Tuning a minibinder against a putative phage protein

The target was a putative phiE125 gp8 family phage protein from Jannaschia.

Target sequence: MVLRVLETEALADAALPVAQLATHMRLAEGYALVPGQEDRLRLRLRAAIATIERRLGLILIAREVVLTGPGGAARIAVPVGPNAVLVSVEQELGGVTSAITGGVLRLEDTLGPVLELPKAPPETAQLRVILQAGFANWDAVPAELAQAVLAWGEALDLGEDAPKAAERLIAPWRAARIGARV

Starting binder sequence: SPEEDQVESALAFLDQIVEKVRKTGDPELIERAERRAREARALRETAGSLKAFLRALIKAIQEIGSEFWPYLQ

Computed backbone of the complex, before any changes:
Amino acid sequence: MVLRVLETEALADAALPVAQLATHMRLAEGYALVPGQEDRLRLRLRAAIATIERRLGLILIAREVVLTGPGGAARIAVPVGPNAVLVSVEQELGGVTSAITGGVLRLEDTLGPVLELPKAPPETAQLRVILQAGFANWDAVPAELAQAVLAWGEALDLGEDAPKAAERLIAPWRAARIGARV
Amino acid sequence: SPEEDQVESALAFLDQIVEKVRKTGDPELIERAERRAREARALRETAGSLKAFLRALIKAIQEIGSEFWPYLQ
Repeated sequence: MVLRVLETEALADAALPVAQLATHMRLAEGYALVPGQEDRLRLRLRAAIATIERRLGLILIAREVVLTGPGGAARIAVPVGPNAVLVSVEQELGGVTSAITGGVLRLEDTLGPVLELPKAPPETAQLRVILQAGFANWDAVPAELAQAVLAWGEALDLGEDAPKAAERLIAPWRAARIGARV
Repeated sequence: SPEEDQVESALAFLDQIVEKVRKTGDPELIERAERRAREARALRETAGSLKAFLRALIKAIQEIGSEFWPYLQ
């Protein structure tokens, strides 16, 4: 009885910490005037963020996430965080799509987020759950994760392997994330 | 309406954030969380539609959740 991530909204250019990466890499103040440089930095940041999000099972910068899974339970584990705010729940049953109302995300003390529905949808239904998840913006990303993103983005730009320092920064978060699931 | 259901769900989640902060027993944290929640609810008064309120509310909840994240785990 577990929802799976079907789709994660693409990060907008404005959400990416381009200036922060440029500062991390010690680029000159006029770096944005170099043709193609901002686009290159955005590409590195998208790759770094996606890699770290995948490794942690977290959404670092708030955006829409679409989840899918079967009916049959009124309490359903949610595999994404932090700050997963419910937007909608739909079911598809016999080719008919309808809204499920009254859903609430529960912050469990010892388990990860749980979607609680007023009653169990039919076992043969396919659910589509839309949430917003992630830290509010780059400035809200915990310092260790923000540093890991910037270190990884620099390594990608230099054509280097994943920096061990970045992996050490995220390691405690992997353990906490595993313990918070289900 | 769909927007009304979504608002109710979001407000229920906001209440859970505040309740988690209350469990810390820290009066300064609790006062701050309760103030942020009142401010989020008050966004309804300046929103031009229920849809606009919902968008502002979701954003506020993510800001509040990020602020109090250490206490929500």

All structures here were computed, so every effect on binding is a prediction rather than a measurement.

The first step, W69F in helix 3 of the binder, was computed to be favorable. Tryptophan had rested against target residues P82, F135 and W173, and phenylalanine kept the same partners. The smaller ring may have fitted this hydrophobic patch more comfortably, though the contacts alone did not explain the gain. This design became the reference, the best so far and the basis for further changes.

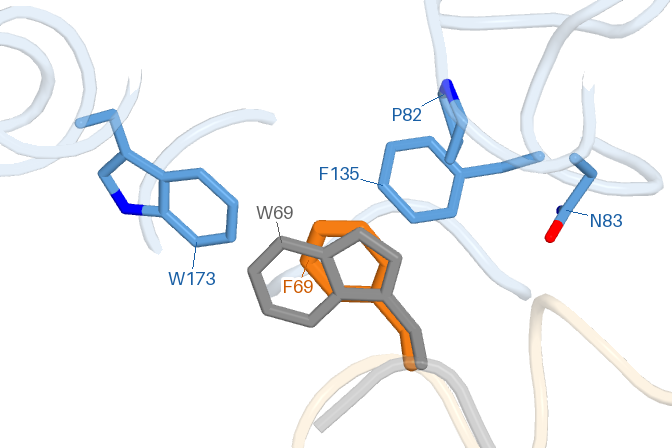
W69F beside target P82, N83, F135 and W173, with the old side chain in gray, the new one in orange and target residues in blue. Here and below, any dashes link polar atoms that lie close in one sampled model; the text counts only contacts that most of the models share.

With Q6E in helix 1 and I61V in helix 3, predicted affinity fell. Glutamate still touched target V87 but lost glutamine's hydrogen bond to its backbone, while the shortened residue 61 stayed against target V85. Binder D5 and S9 also lost their hold on target T101, G102 and G103. The effects of the two changes could not be separated, and neither was kept.

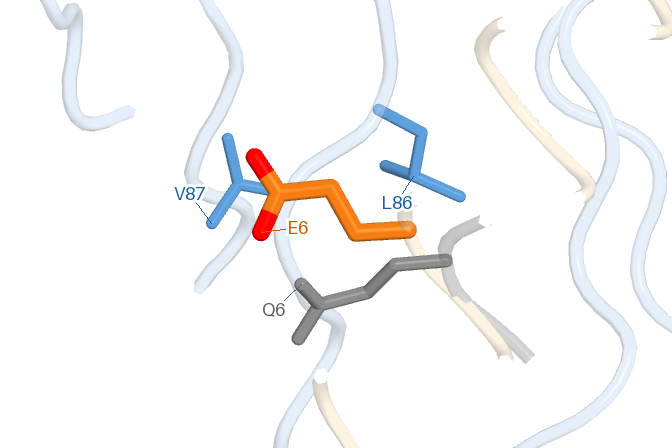
Q6E near target L86 and V87.

Pairing I17T in helix 1 with L72F in helix 3 was expected to reduce affinity greatly. I17 had only grazed target L107, as L72 had target N83. The variant could not be placed reliably on the target, so there were no new contacts to explain the loss. The reference stood.

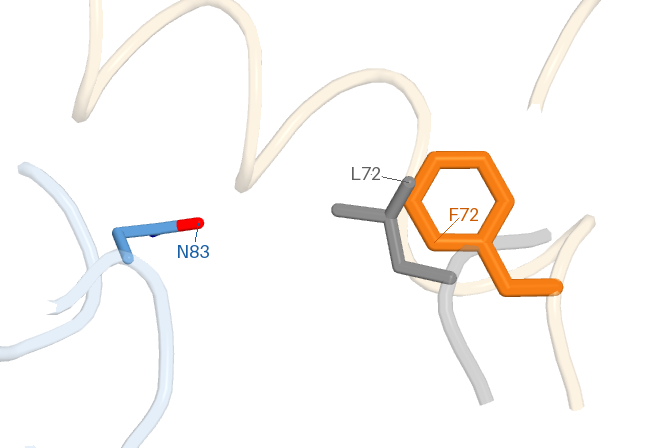
L72F near target N83, with the variant overlaid on the reference's pose.

The next step made F69L, and predicted affinity decreased sharply. Leucine still met target F135 and W173 but no longer reached P82, and binder K20 lost a hydrogen bond to the backbone of target E108. Both tryptophan and phenylalanine had spanned the patch, suggesting that its proline and aromatic rings favored a flat ring over a branched side chain. F69 stayed.

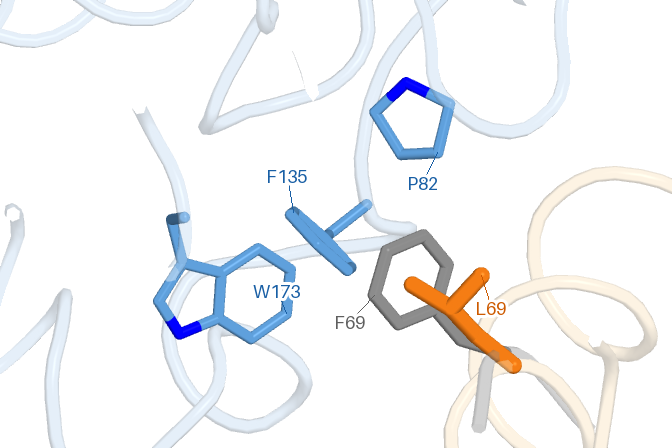
F69L with target P82, F135 and W173.

I61L, in helix 3, was computed to be strongly unfavorable. Either side chain lay against target V85, but in the variant binder F13 lost contact with target L105, and binder K20 lost its hydrogen bond to target E108 and its salt bridge to D109. Leucine has the same size as isoleucine but branches farther from the backbone, which may have shifted how the helices sat on the target. The change was dropped.

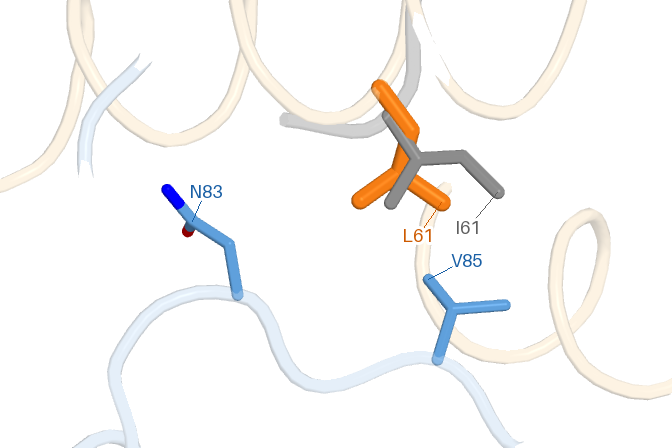
I61L next to target N83 and V85.

Combining F13Y in helix 1 with E63K in helix 3 left predicted affinity about the same. Tyrosine kept phenylalanine's contacts with target N83, A84, L105 and L107 and added V85. Lysine settled against target A136, which glutamate had only brushed, while binder K20 lost its bond to target E108. The added contacts brought no clear net benefit, and the reference was retained.

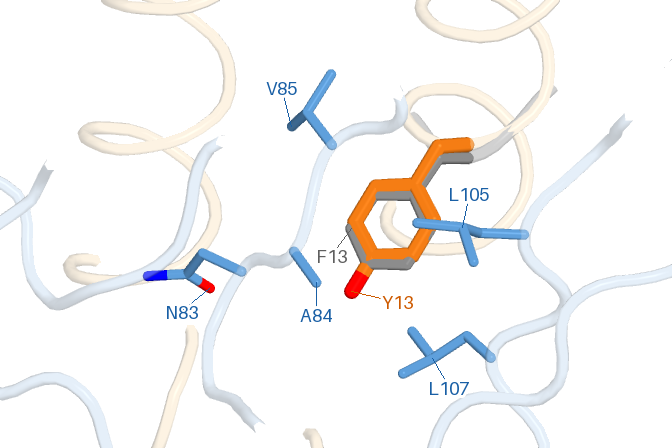
F13Y among target N83, A84, V85, L105 and L107.

Predicted affinity fell steeply with Q6D. Glutamine had lain against target V87 and hydrogen-bonded to its backbone, whereas the aspartate variant had no dependable bound arrangement. Aspartate is shorter, negatively charged and lacks the amide's hydrogen-bond donor, any of which might have mattered beside this target strand. Q6 remained.

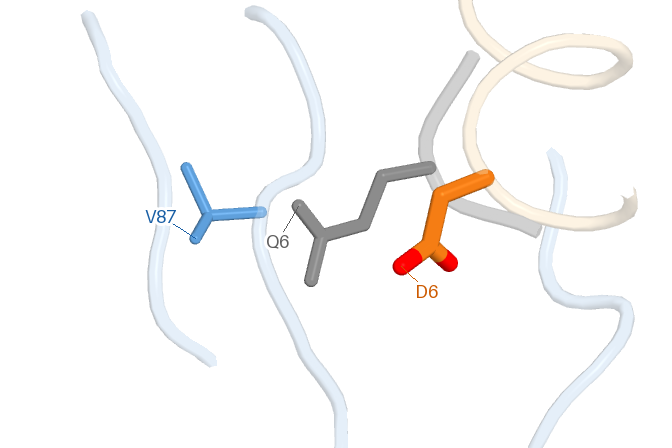
Q6D beside target V87.

K20Y, in helix 1, was expected to reduce affinity substantially. Lysine had touched target L107, bonded to the E108 backbone and formed a salt bridge with D109. Tyrosine contacted L107 and D109 and hydrogen-bonded to the latter, but offered no positive charge. Hydrogen bonds from binder S9 to target G103 and from binder S66 to target N83 also disappeared. A flexible, charged side chain probably suited this acidic loop better, and K20 was kept.

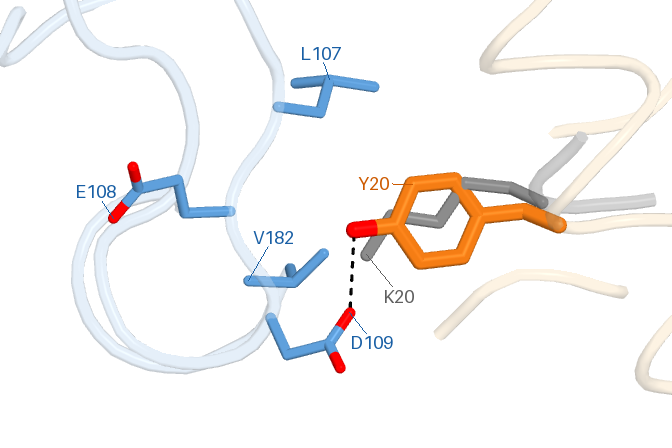
K20Y with target L107, E108, D109 and V182.

Together, I61N and G65A in helix 3 were computed to be highly unfavorable. Asparagine remained against target V85, and alanine made fuller contact with target N83 than glycine had. Binder K20 exchanged its links to target E108 and D109 for a hydrogen bond to the L107 backbone. Placing a polar amide against hydrophobic V85 was a plausible cost, although this step did not isolate it. Both changes were discarded.

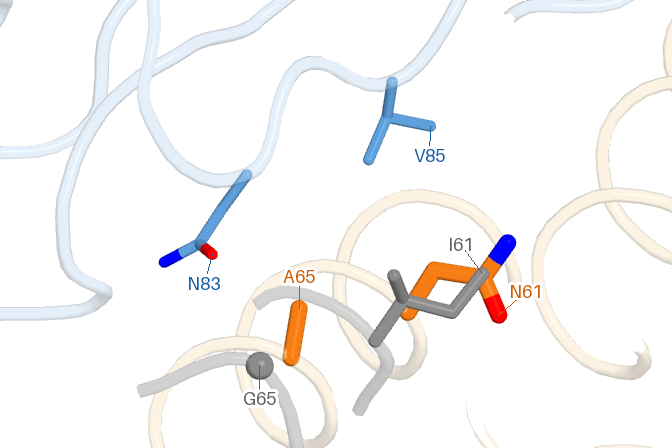
I61N and G65A near target N83 and V85.

When S66L was introduced in helix 3, predicted affinity decreased markedly. Serine had hydrogen-bonded to target N83 and the backbone of A136, and modeling gave no trustworthy placement for the variant. Leucine's side chain cannot make such bonds and may also have crowded these loops. The reference kept S66.

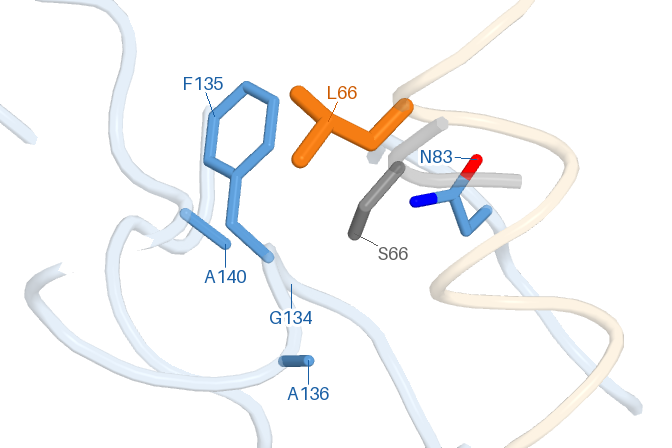
S66L amid target N83, G134, F135, A136 and A140.

With F13Q in helix 1, predicted affinity rose. Phenylalanine had leaned on target N83, A84, L105 and L107. Glutamine lay against V85 and L105 and formed a hydrogen bond to the A84 backbone, suggesting a benefit from satisfying a polar group that the ring could only cover. Elsewhere, binder F69 gained contact with target I178, and binder K20 lost its bond to target E108, which was evidently dispensable. The design carrying W69F and F13Q became the reference.

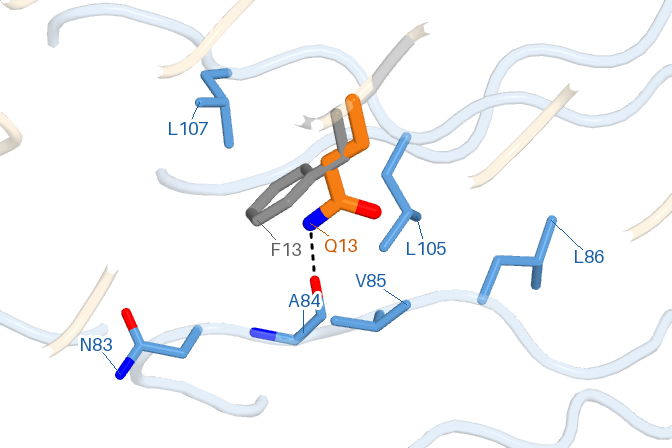
F13Q among target N83, A84, V85, L86, L105 and L107.

The helix 3 pair I58Y and F69M was expected to reduce affinity by a wide margin. Tyrosine kept isoleucine's contacts with target V85 and Q132 and added V87. Methionine held on to target P82 and F135 but lost W173 and I178, and binder D5 and S9 lost their bonds to the target backbone. The result fitted the preference for a ring suggested by F69L, but I58Y could also have contributed. Neither was carried forward.

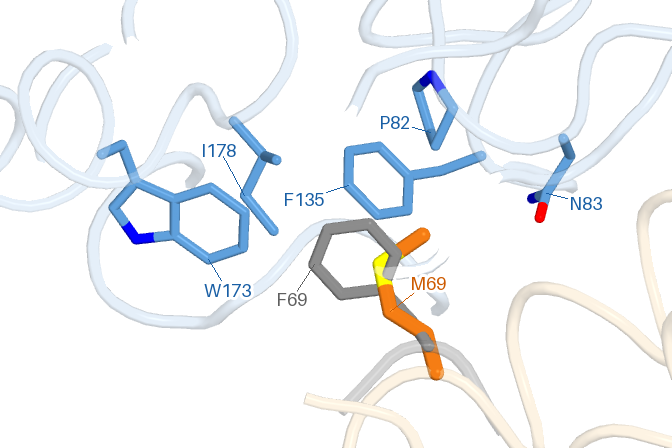
F69M with target P82, N83, F135, W173 and I178.

Q6E, now made alone, was computed to be strongly unfavorable. Glutamate lost the hydrogen bond to the target V87 backbone and merely skimmed V87 and S88, while binder D5 lost its bond to target G102. Glutamate is about as long as glutamine, so the poor showing of both acidic residues pointed to charge or the missing donor more than to reach. The reference was unchanged.

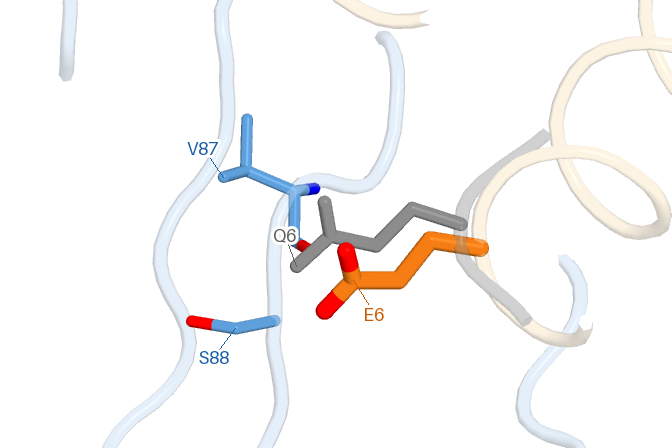
Q6E beside target V87 and S88.

A12L, in helix 1, was computed to be roughly neutral. Alanine had made only glancing contact with target V104, and leucine rested against it more fully. This added hydrophobic contact apparently offered little, and A12 stayed.

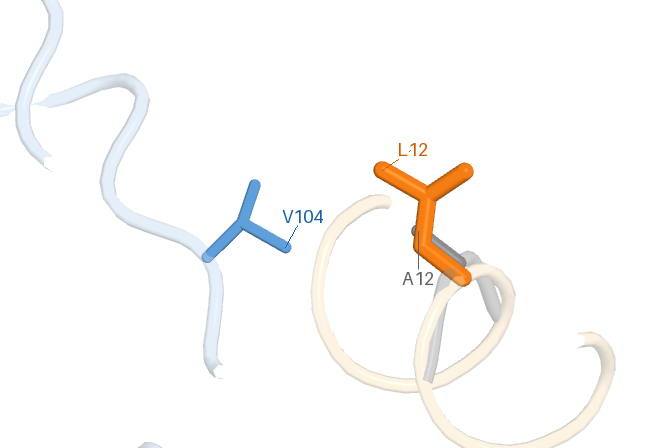
A12L next to target V104.

P2V in helix 1 and G65N in helix 3 came together, and predicted affinity increased. Proline had made no consistent contact, whereas valine reached target A99. Asparagine lay against target N83, which glycine had scarcely touched. Binder Q13 gained a hydrogen bond to the backbone of target L86, although binder Q6 lost its packing against target V87, S66 its bond to target N83 and F69 its contact with target I178. The new contacts may have outweighed these losses, but neither change could be credited alone. Both entered the reference.

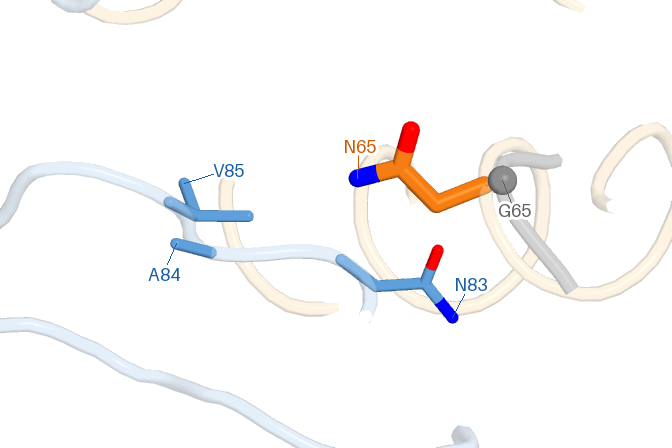
G65N near target N83, A84 and V85.

After D5E and Q13K were made in helix 1, predicted affinity fell sharply. D5 had touched target T101 and bonded to the G102 backbone, while Q13 had bonded to the backbone of target A84 and L86. No reliable complex emerged for the variant. Lysine cannot both donate and accept hydrogen bonds as an amide does, and glutamate may have been too long, but the cause remained unresolved. Both were set aside.

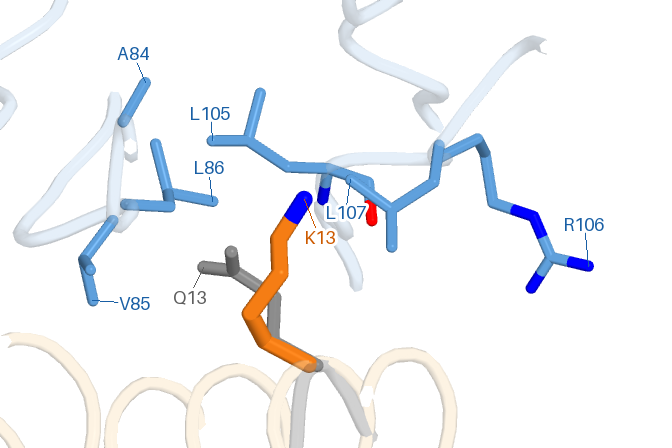
Q13K near target A84, V85, L86, L105, R106 and L107, with the variant overlaid on the reference's pose.

The best design overall carried P2V, F13Q, G65N and W69F. Its predicted affinity was far higher than that of the starting binder, and its interface was modeled with confidence.

Final binder sequence: SVEEDQVESALAQLDQIVEKVRKTGDPELIERAERRAREARALRETAGSLKAFLRALIKAIQEINSEFFPYLQ

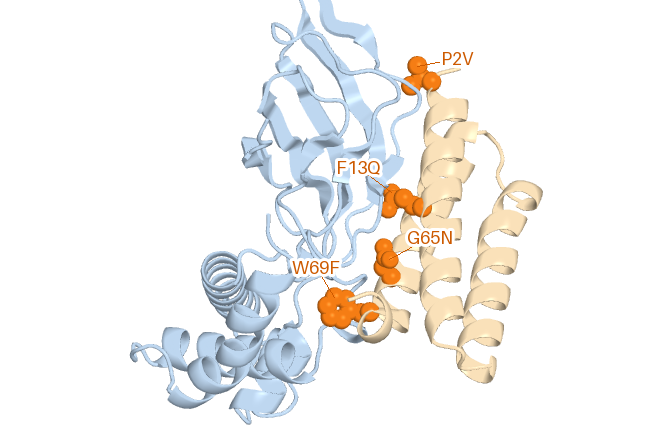
The final complex, with the target in pale blue, the binder in pale orange and side chains that differ from the start as orange spheres.

Along helix 1, the predictions favored polar side chains that could bond to the target's backbone: D5 with target G102, S9 with G103, Q13 with A84 and L86, and Q16 with L105 and L107. Of these, only Q13 was supported by a single change. They also favored lysine at binder position 20, opposite target D109, and glutamine over an acidic residue at position 6, even though Q6 was not among the final design's steady contacts.

Along helix 3, they favored an aromatic ring at position 69, preferably phenylalanine, against target P82, F135 and W173. Binder I58 and I61 covered target V85, and the small, polar S66 bonded to the backbone of target A136. Binder V2 and N65 were favorable as a pair. The clearest things to avoid were an acid at binder position 6, tyrosine at 20 and leucine at 61, 66 or 69. Extra bulk or contact alone was no reliable route to higher predicted affinity.